# Exploring a nanobody's interface with a HigA antidote protein

A tyrosine stands out from one helix of the target, with acidic side chains and a hydrophobic patch close by. It belongs to a HigA family addiction module antidote protein from Lactobacillales, and the sequence used here may represent just one domain. The binder is a nanobody of 115 residues.

Target sequence: MLHRENKIKEYHTSSAADLLKEVMDYYDITQKDLAARIGVSQKNISDILNRKRFLTEVLALRIEKIMGISSKLLLALDSNYKLNLAKANINN

Starting nanobody: EVQLVESGGGLVQAGESLRLSCAASGSIDDFIFVGWYRQPPGKQREGVAAIIGGIEIQYAESVKGRFAISKANAKNTVYLQMNSLRPEDTAVYYCKVSVASRSYWGQGTQVTVSS

Co-folded model of the target and the binder:
Amino acid sequence: MLHRENKIKEYHTSSAADLLKEVMDYYDITQKDLAARIGVSQKNISDILNRKRFLTEVLALRIEKIMGISSKLLLALDSNYKLNLAKANINN
Amino acid sequence: EVQLVESGGGLVQAGESLRLSCAASGSIDDFIFVGWYRQPPGKQREGVAAIIGGIEIQYAESVKGRFAISKANAKNTVYLQMNSLRPEDTAVYYCKVSVASRSYWGQGTQVTVSS
Repeated sequence: MLHRENKIKEYHTSSAADLLKEVMDYYDITQKDLAARIGVSQKNISDILNRKRFLTEVLALRIEKIMGISSKLLLALDSNYKLNLAKANINN
Repeated sequence: EVQLVESGGGLVQAGESLRLSCAASGSIDDFIFVGWYRQPPGKQREGVAAIIGGIEIQYAESVKGRFAISKANAKNTVYLQMNSLRPEDTAVYYCKVSVASRSYWGQGTQVTVSS
């Protein structure tokens, strides 16, 4: 019971990449299509989806305009995800 | 692991309604994506309705005003109310939920709308 909250949060910690993958599948949008629509390289999209980098505010706004996902939600997911990574690293 | 079971499909006449249900084996409160997809005969699977981030609802343009997605967290169930059905709505309908990097699909339920 003592570590239940931390383990549940880590298990259920979603990033913007996780949601973006689902919404891309929902609209049948490829990484190539998304990159072209938001004006970045396909490599940039791939890196975001693999969590090698995180969304900037500008990119989140562009994604919202194109896909209808709240930019606030996307940034909040990434903020929470990064916080959980930082908590794990501090405990090491 | 989450298991999903869809129900409520069937054969109906154009203009009629159906309500699809998707019962999850666990809590749906934490899912970042809850959605319905359909695969029409001979076509690719397509998104129909989704609840994003637990609150934001999206619909395919072809179903806006006719379909309504909802969820009952206490029953761990997602619903799709389909009104004013048309023959082009004929498809296998799939429920999907996602948390973190994991996605879970139901088995699908057939909806056939006759003219």

Residues are numbered sequentially along each chain, without an antibody numbering scheme. Every structure and binding outcome here comes from computation rather than measurement.

That tyrosine is target Y26. In the starting model, binder F33, Y37 and A50 rest against it, and the binder's backbone offers it hydrogen bonds. Binder K96 forms salt bridges with target E22 and D25, while binder I32 and I52 both reach target L19. Each variant is built from the best design so far, called the working design, and compared with it.

## 1. I52V+G53I+S98K

This combination is evaluated for its effect on binding, and the prediction is strongly unfavorable. Beforehand, I52 in CDR2 covers target L19 and V23, binder G53 grazes target L73, and S98 in CDR3 hydrogen-bonds to target E22. The variant has no reliable placement on the target. Reduced hydrophobic coverage or crowding by the two larger side chains could be responsible, but the effects cannot be separated. The starting nanobody remains the working design.

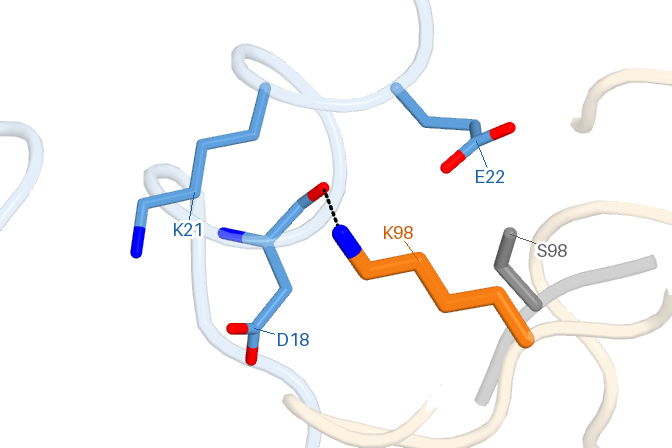
Binder S98K is shown with target D18, K21 and E22, with the old side chain gray, the new one orange and target residues blue. Each close-up shows one of several predicted models, with close polar atoms joined by dashes; the discussion ignores those that don't recur across predictions.

## 2. F33R

According to the structural model, F33R greatly decreases binding. The phenylalanine, in CDR1, lies against target E22 and Y26. Arginine could in principle pair with the glutamate, yet no dependable complex emerges. The flat, nonpolar ring probably offers more here than a complementary charge does, and F33 stays.

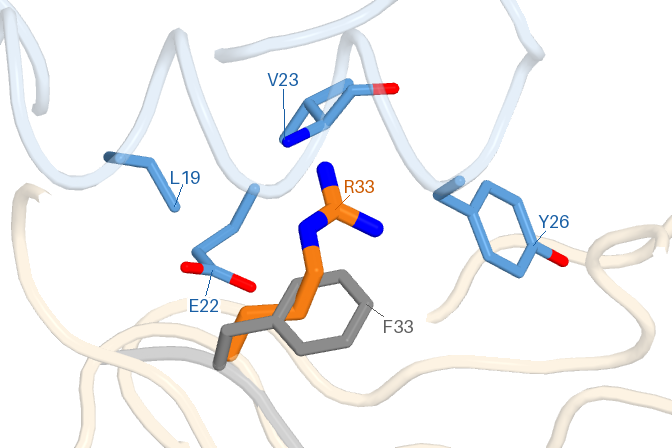
Binder F33R is overlaid on the earlier design's pose, beside target L19, E22, V23 and Y26.

## 3. F33V

The F33V variant is predicted to bind far less strongly than the working design. Valine keeps this position hydrophobic, but the binding arrangement again becomes uncertain. Hydrophobicity alone appears insufficient: a short, branched side chain probably cannot span target E22 and Y26 as the ring does.

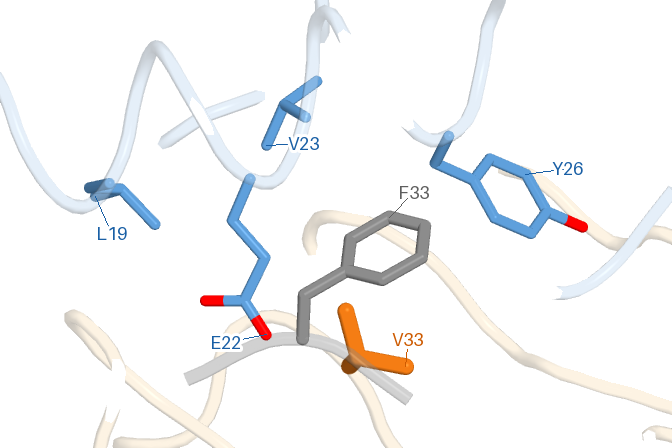
Binder F33V is shown among target L19, E22, V23 and Y26.

## 4. F33P+Y104R

For F33P+Y104R, the computed effect on binding is strongly unfavorable. Proline removes the aromatic contact with target Y26 and constrains the CDR1 backbone, while Y104 in CDR3 has no persistent target contact to lose. The variant cannot be placed with confidence. Earlier results make the loss of F33 the likelier cause, although Y104R may contribute.

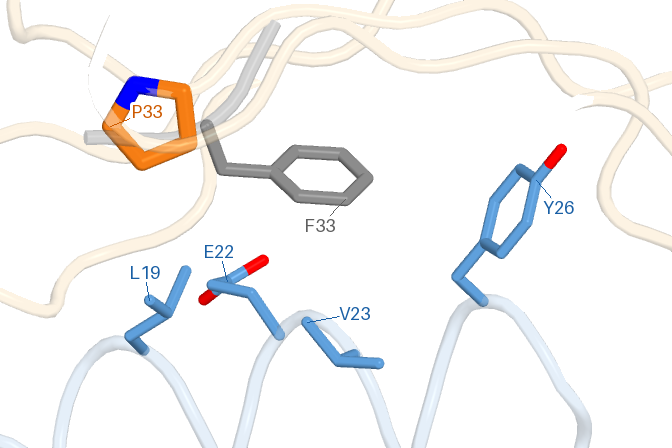
Binder F33P is superimposed on the earlier pose, with target L19, E22, V23 and Y26.

## 5. D30K+F33V

In the model, D30K+F33V sharply decreases binding. D30 in CDR1 makes no lasting contact with the target, and the variant yields no trustworthy pose. F33V is already damaging alone, so the lesson is that reversing a nearby charge does not make up for the missing ring.

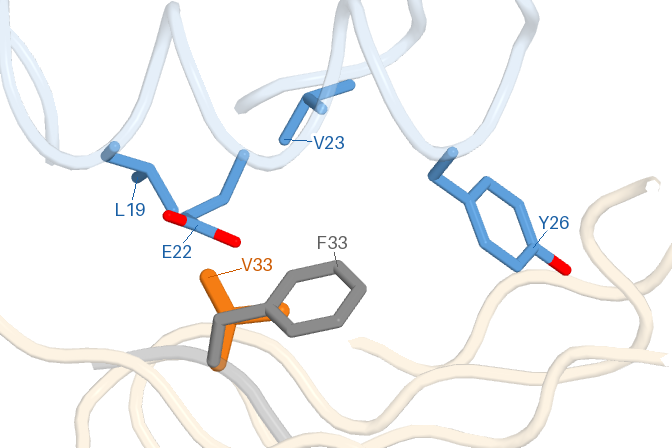
Binder F33V is laid onto the earlier pose, next to target L19, E22, V23 and Y26.

## 6. D30E+S101T+Y104A

This variant is expected to bind about as strongly as the working design. Binder positions 30 and 104 lack steady contacts before and after, and position 101 in CDR3 only brushes target D18 and R51 as either serine or threonine. A hydrogen bond from binder S103 to target E22 disappears without evident net cost. These peripheral changes seem tolerated, but none is carried forward.

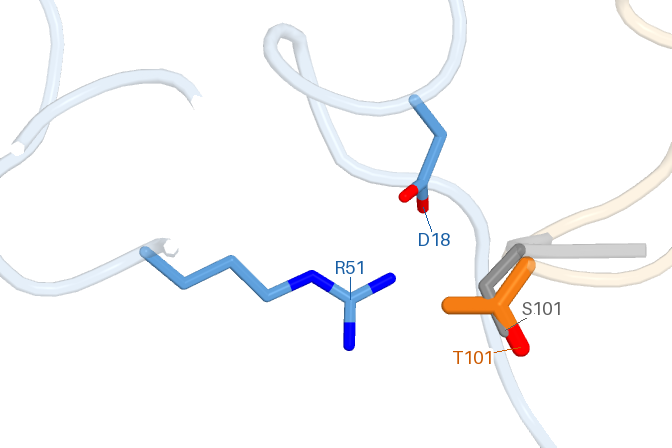
Binder S101T is shown near target D18 and R51.

## 7. Q58M+S101G

Evaluated for binding, Q58M+S101G receives a strongly favorable prediction. Q58 in CDR2 makes hydrogen bonds involving target Y26, Y27 and the backbone of G68. Methionine exchanges these for packing against target V23, Y26 and Y27, and binder I52 gains contact with target I69. Binder G101 merely grazes target D18.

A flexible, nonpolar side chain plausibly suits this valine and tyrosine surface better than an amide, whose hydrogen bonds must repay the cost of shedding water. Glycine may also help by relaxing CDR3, so the credit belongs to the pair. Both substitutions enter the working design.

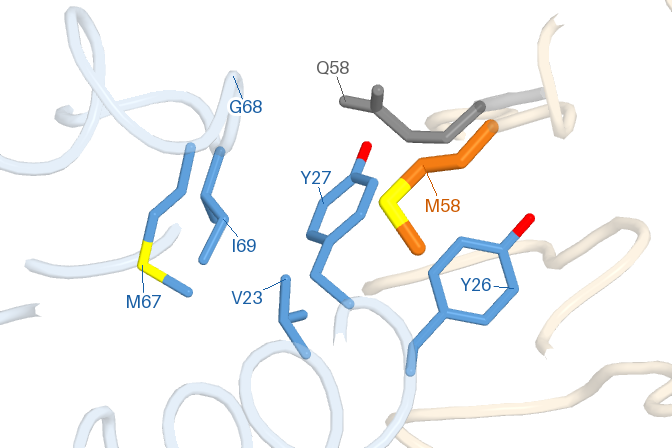
Binder Q58M is shown with target V23, Y26, Y27, M67, G68 and I69.

## 8. A100N

According to the model, A100N leaves binding essentially unaffected. Either residue at this CDR3 position rests against target H12 and uses its backbone to hydrogen-bond to target S14. A backbone bond can survive a change of side chain, which may explain the tolerance. The working design keeps alanine.

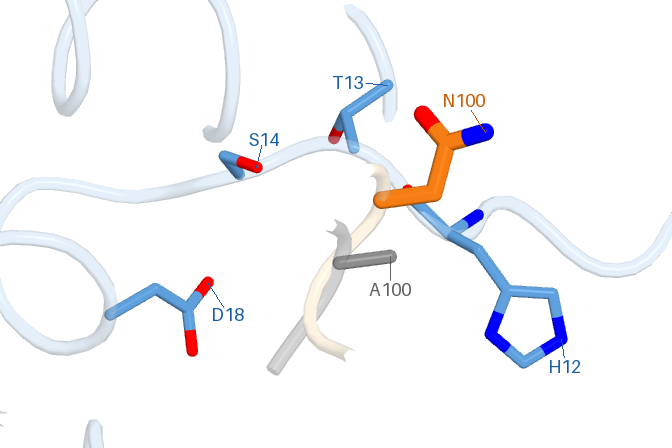
Binder A100N is shown beside target H12, T13, S14 and D18.

## 9. E56Q

The E56Q variant is predicted to bind more strongly than the working design. E56 in CDR2 contacts target S70, hydrogen-bonding to its side chain and backbone. Glutamine instead bonds to the backbone of both G68 and S70 in that target loop. Glutamate's side chain can only accept hydrogen bonds, whereas an amide can also donate them, probably making it a better partner for exposed backbone. E56Q is carried forward.

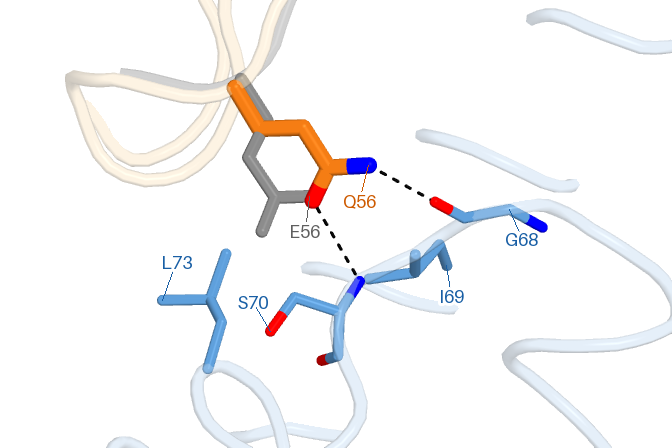
Binder E56Q is shown with target G68, I69, S70 and L73.

## 10. I32E

The computed verdict on I32E is strongly unfavorable. I32 in CDR1 lies across target S14, D18 and L19. Glutamate keeps only the S14 contact, adding a hydrogen bond there, and binder Y37 loses a bond to the backbone of target Y26. The new bond apparently cannot compensate for uncovering a leucine and bringing negative charge near an aspartate. I32 stays.

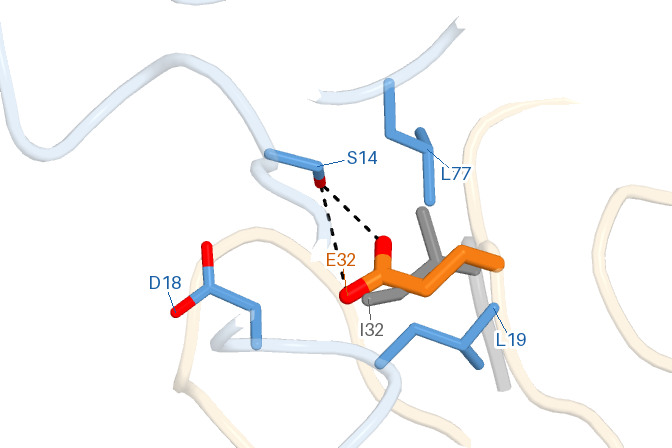
Binder I32E is shown near target S14, D18, L19 and L77.

## 11. A100G+S103R

Modelled binding is about the same with A100G+S103R. In CDR3, glycine trades alanine's packing against target H12 for a bond between their backbones, keeping the bond to target S14. Arginine replaces serine's hydrogen bond to target E22 with a salt bridge and lies along target E22 and D25. The two effects may cancel, or both may be small. Neither substitution is adopted from this variant.

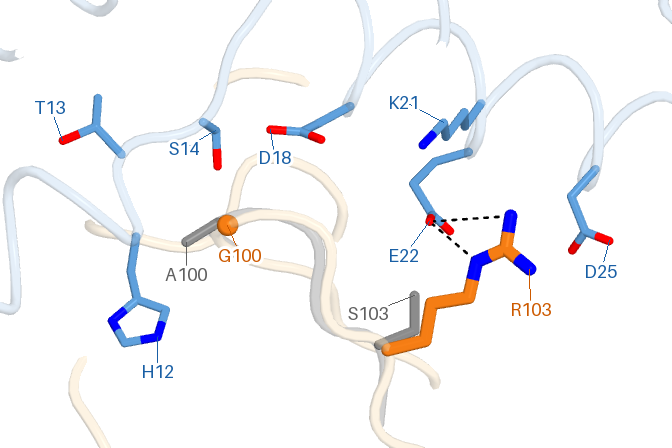
Binder A100G+S103R is shown with target H12, T13, S14, D18, K21, E22 and D25.

## 12. F33K+A100H

The F33K+A100H variant is expected to bind much more weakly than the working design. Lysine replaces the ring that meets target E22 and Y26, histidine adds bulk near target H12 and S14, and no reliable pose results. Since binder position 100 has accepted other residues, suspicion falls mainly on F33K, though histidine is not tested alone.

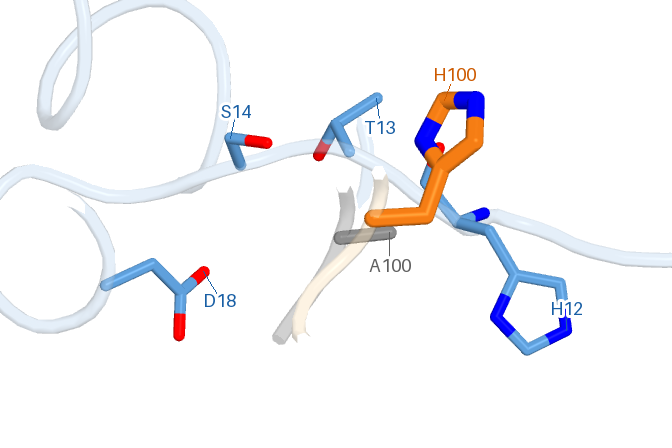
Binder A100H is overlaid on the earlier pose, beside target H12, T13, S14 and D18.

## 13. Q56T+Y59R+G101L

This combination is assessed for binding, and the prediction is strongly unfavorable. In the working design, Q56 bonds to the backbone of target G68 and S70, while binder Y59 and G101 only skim target Y26 and D18, respectively. Threonine may be too short to replace glutamine, but the variant's placement is too uncertain for contacts to explain the loss.

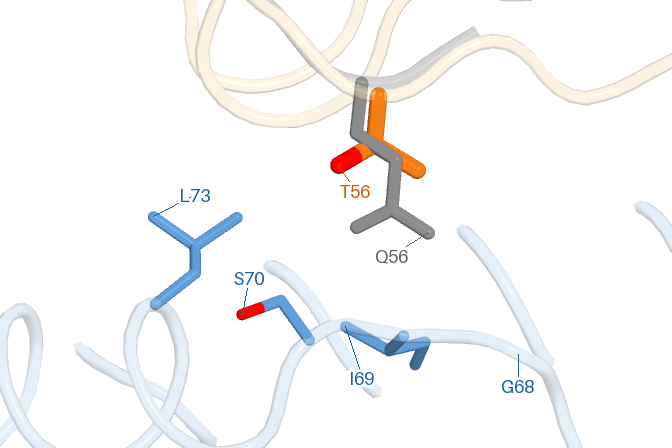
Binder Q56T is shown with target G68, I69, S70 and L73.

## 14. K96N

According to the structural model, K96N decreases binding. The CDR3 lysine forms salt bridges with target E22 and D25, whereas the shorter, neutral asparagine scarcely reaches E22. Binder S103 also loses its hydrogen bond to that glutamate. This single substitution suggests that the acidic pair rewards a long, positively charged partner, and K96 is retained.

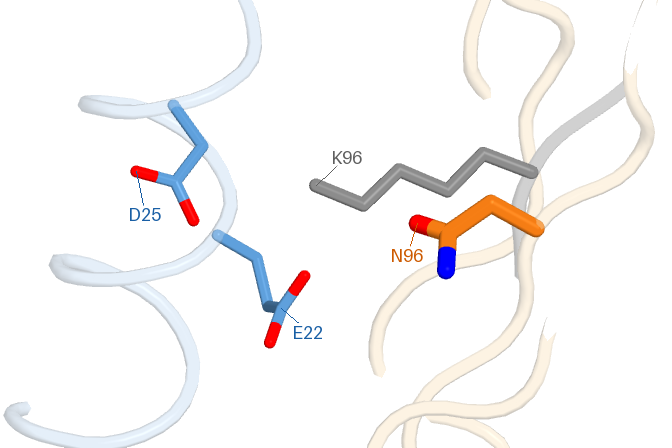
Binder K96N is shown beside target E22 and D25.

## 15. I52L+V99I+S103R

This variant is predicted to bind more strongly than the working design. Binder L52 keeps isoleucine's contacts with target L19, V23 and I69 but gives up L73. In CDR3, I99 only brushes target H12 and S14, while R103 again lies along target E22 and D25 and forms a salt bridge with E22. Elsewhere, binder Q56 settles against target S70, and binder Y37 loses its bond to the backbone of target Y26.

Leucine's shape and arginine's charge could both help. However, S103R brings no net gain alongside A100G, and none of the three is tested alone. All three join the working design.

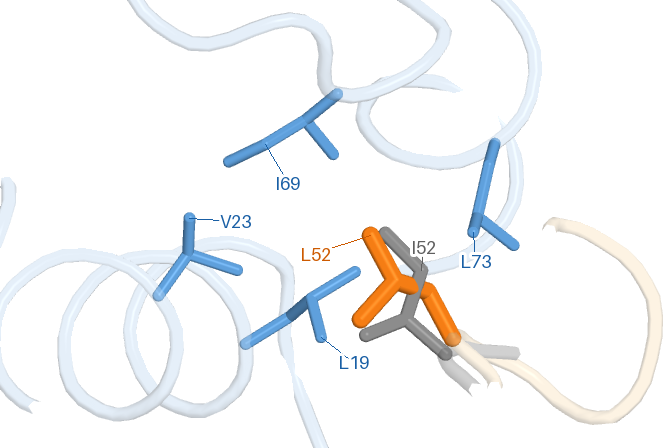
Binder I52L is shown among target L19, V23, I69 and L73.

## 16. S98T

For S98T, the computed effect on binding is unfavorable. In the current working design, S98 simply rests against target E22. Threonine keeps that contact and adds a hydrogen bond, so the contacts do not explain the decline. Its extra methyl group might fit poorly, but that is conjecture. Serine stays.

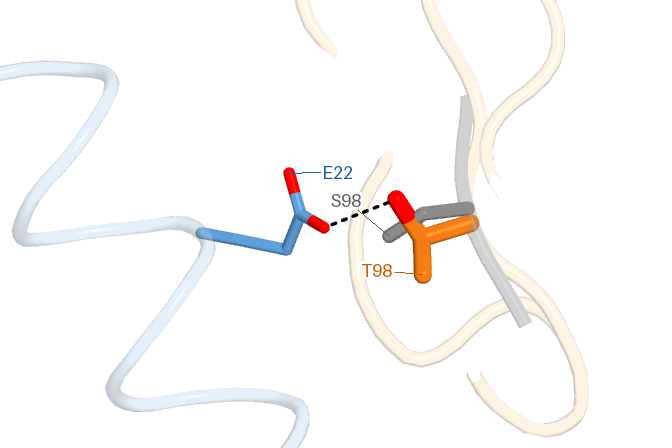
Binder S98T is shown next to target E22.

## 17. Q56E+A100G

In the model, Q56E+A100G decreases binding. Glutamate still engages target S70 but loses the bond to the G68 backbone and the packing against I69. Glycine preserves the backbone bond to target S14 while giving up contact with H12 and T13. The result agrees with the preference for an amide in variant 9, although removing alanine's methyl group may also matter. Neither change is kept.

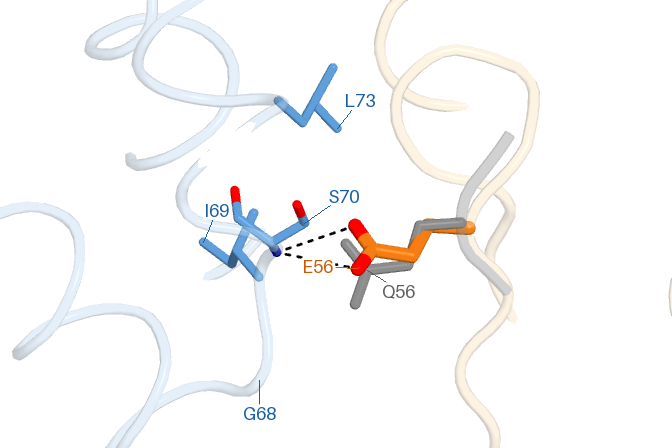
Binder Q56E is shown with target G68, I69, S70 and L73.

## 18. L52V+G53P+R102M

This variant is expected to bind far less strongly than the working design. Binder V52 reaches target L19 but no longer V23 or I69. Proline, like glycine before it, grazes target L73, and binder position 102 loses a faint contact with target H12. Binder Y37 loses its hydrogen bond to target D25, and binder Q56 loses its I69 packing and S70 backbone bond.

A new salt bridge from binder R103 to target D25 does not offset these losses. The smaller valine and rigid proline may together unsettle CDR2, and the working design stands.

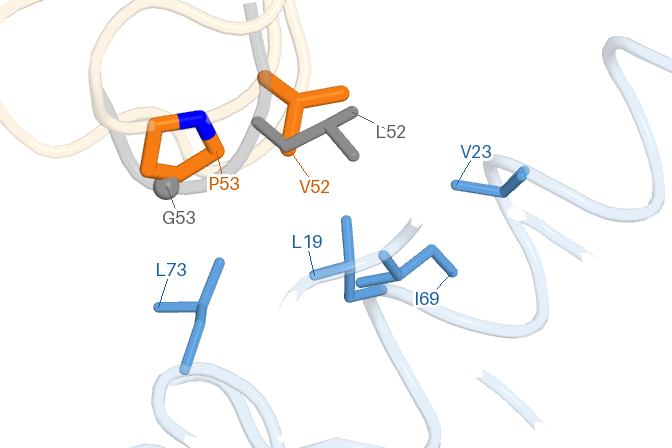
Binder L52V+G53P is shown with target L19, V23, I69 and L73.

## 19. Q56D+R102K+R103N

The predicted effect of this combination on binding is strongly unfavorable. Binder D56 contacts target I69 and hydrogen-bonds to S70 but lacks glutamine's bond to G68. Binder K102 has no steady contact, and N103 only skims target E22, losing arginine's salt bridge and packing. Adding negative charge and removing positive charge probably suits this acidic site poorly, though the individual costs are unknown. The variant is set aside.

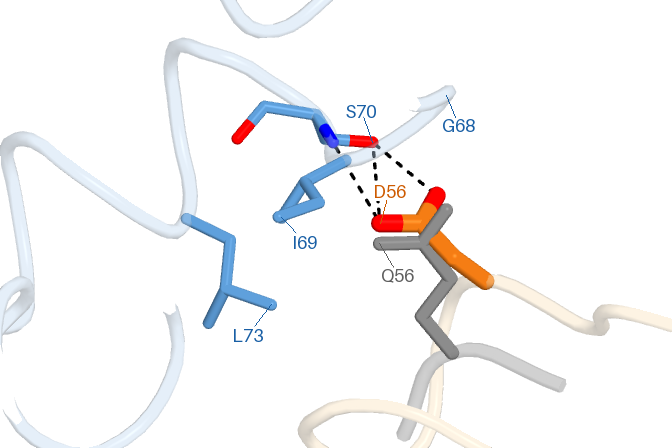
Binder Q56D is shown beside target G68, I69, S70 and L73.

## What the target favors

The best design overall is variant 15, which carries I52L+E56Q+Q58M+V99I+S101G+S103R relative to the start. It is predicted to bind far more strongly than the starting nanobody, and its interface is modelled with confidence.

Final nanobody: EVQLVESGGGLVQAGESLRLSCAASGSIDDFIFVGWYRQPPGKQREGVAAILGGIQIMYAESVKGRFAISKANAKNTVYLQMNSLRPEDTAVYYCKVSIAGRRYWGQGTQVTVSS

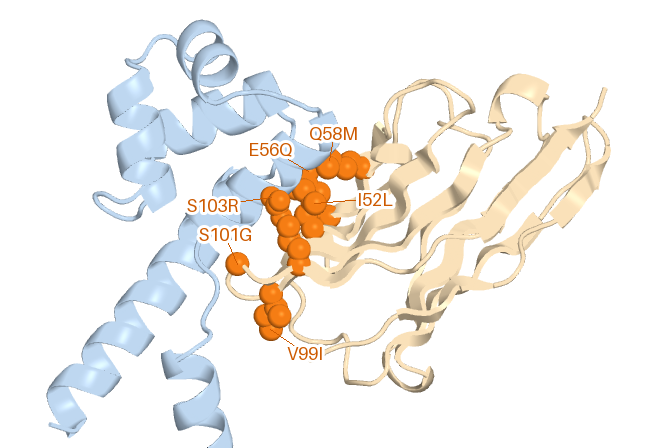
The whole final complex is shown with the target pale blue, the binder pale orange and side chains that differ from the start as orange spheres.

Around target Y26, the predictions favor keeping phenylalanine at binder position 33, although no other aromatic residue is tested there. Binder Y37, A50 and nearby backbone groups complete the tyrosine's surroundings. The adjoining target surface of L19, V23, Y27 and I69 appears to prefer substantial nonpolar side chains, supplied by binder I32, L52 and M58. The evidence for the last two comes from combined substitutions.

For the polar contacts, the predictions favor glutamine at binder position 56, facing the backbone of target G68 and S70, and long, positive side chains facing target E22 and D25. Binder K96 has direct support in that role, while the case for R103 is less certain. Serine is preferred to threonine at binder position 98.

The predictions argue against removing the binder's F33 ring, placing an acid at position 32 or 56, or giving up the salt bridges of K96. Both combinations that shrink position 52 and replace G53 also fare poorly. Above all, they favor preserving hydrophobic coverage, since an added hydrogen bond or salt bridge does not by itself make a better design.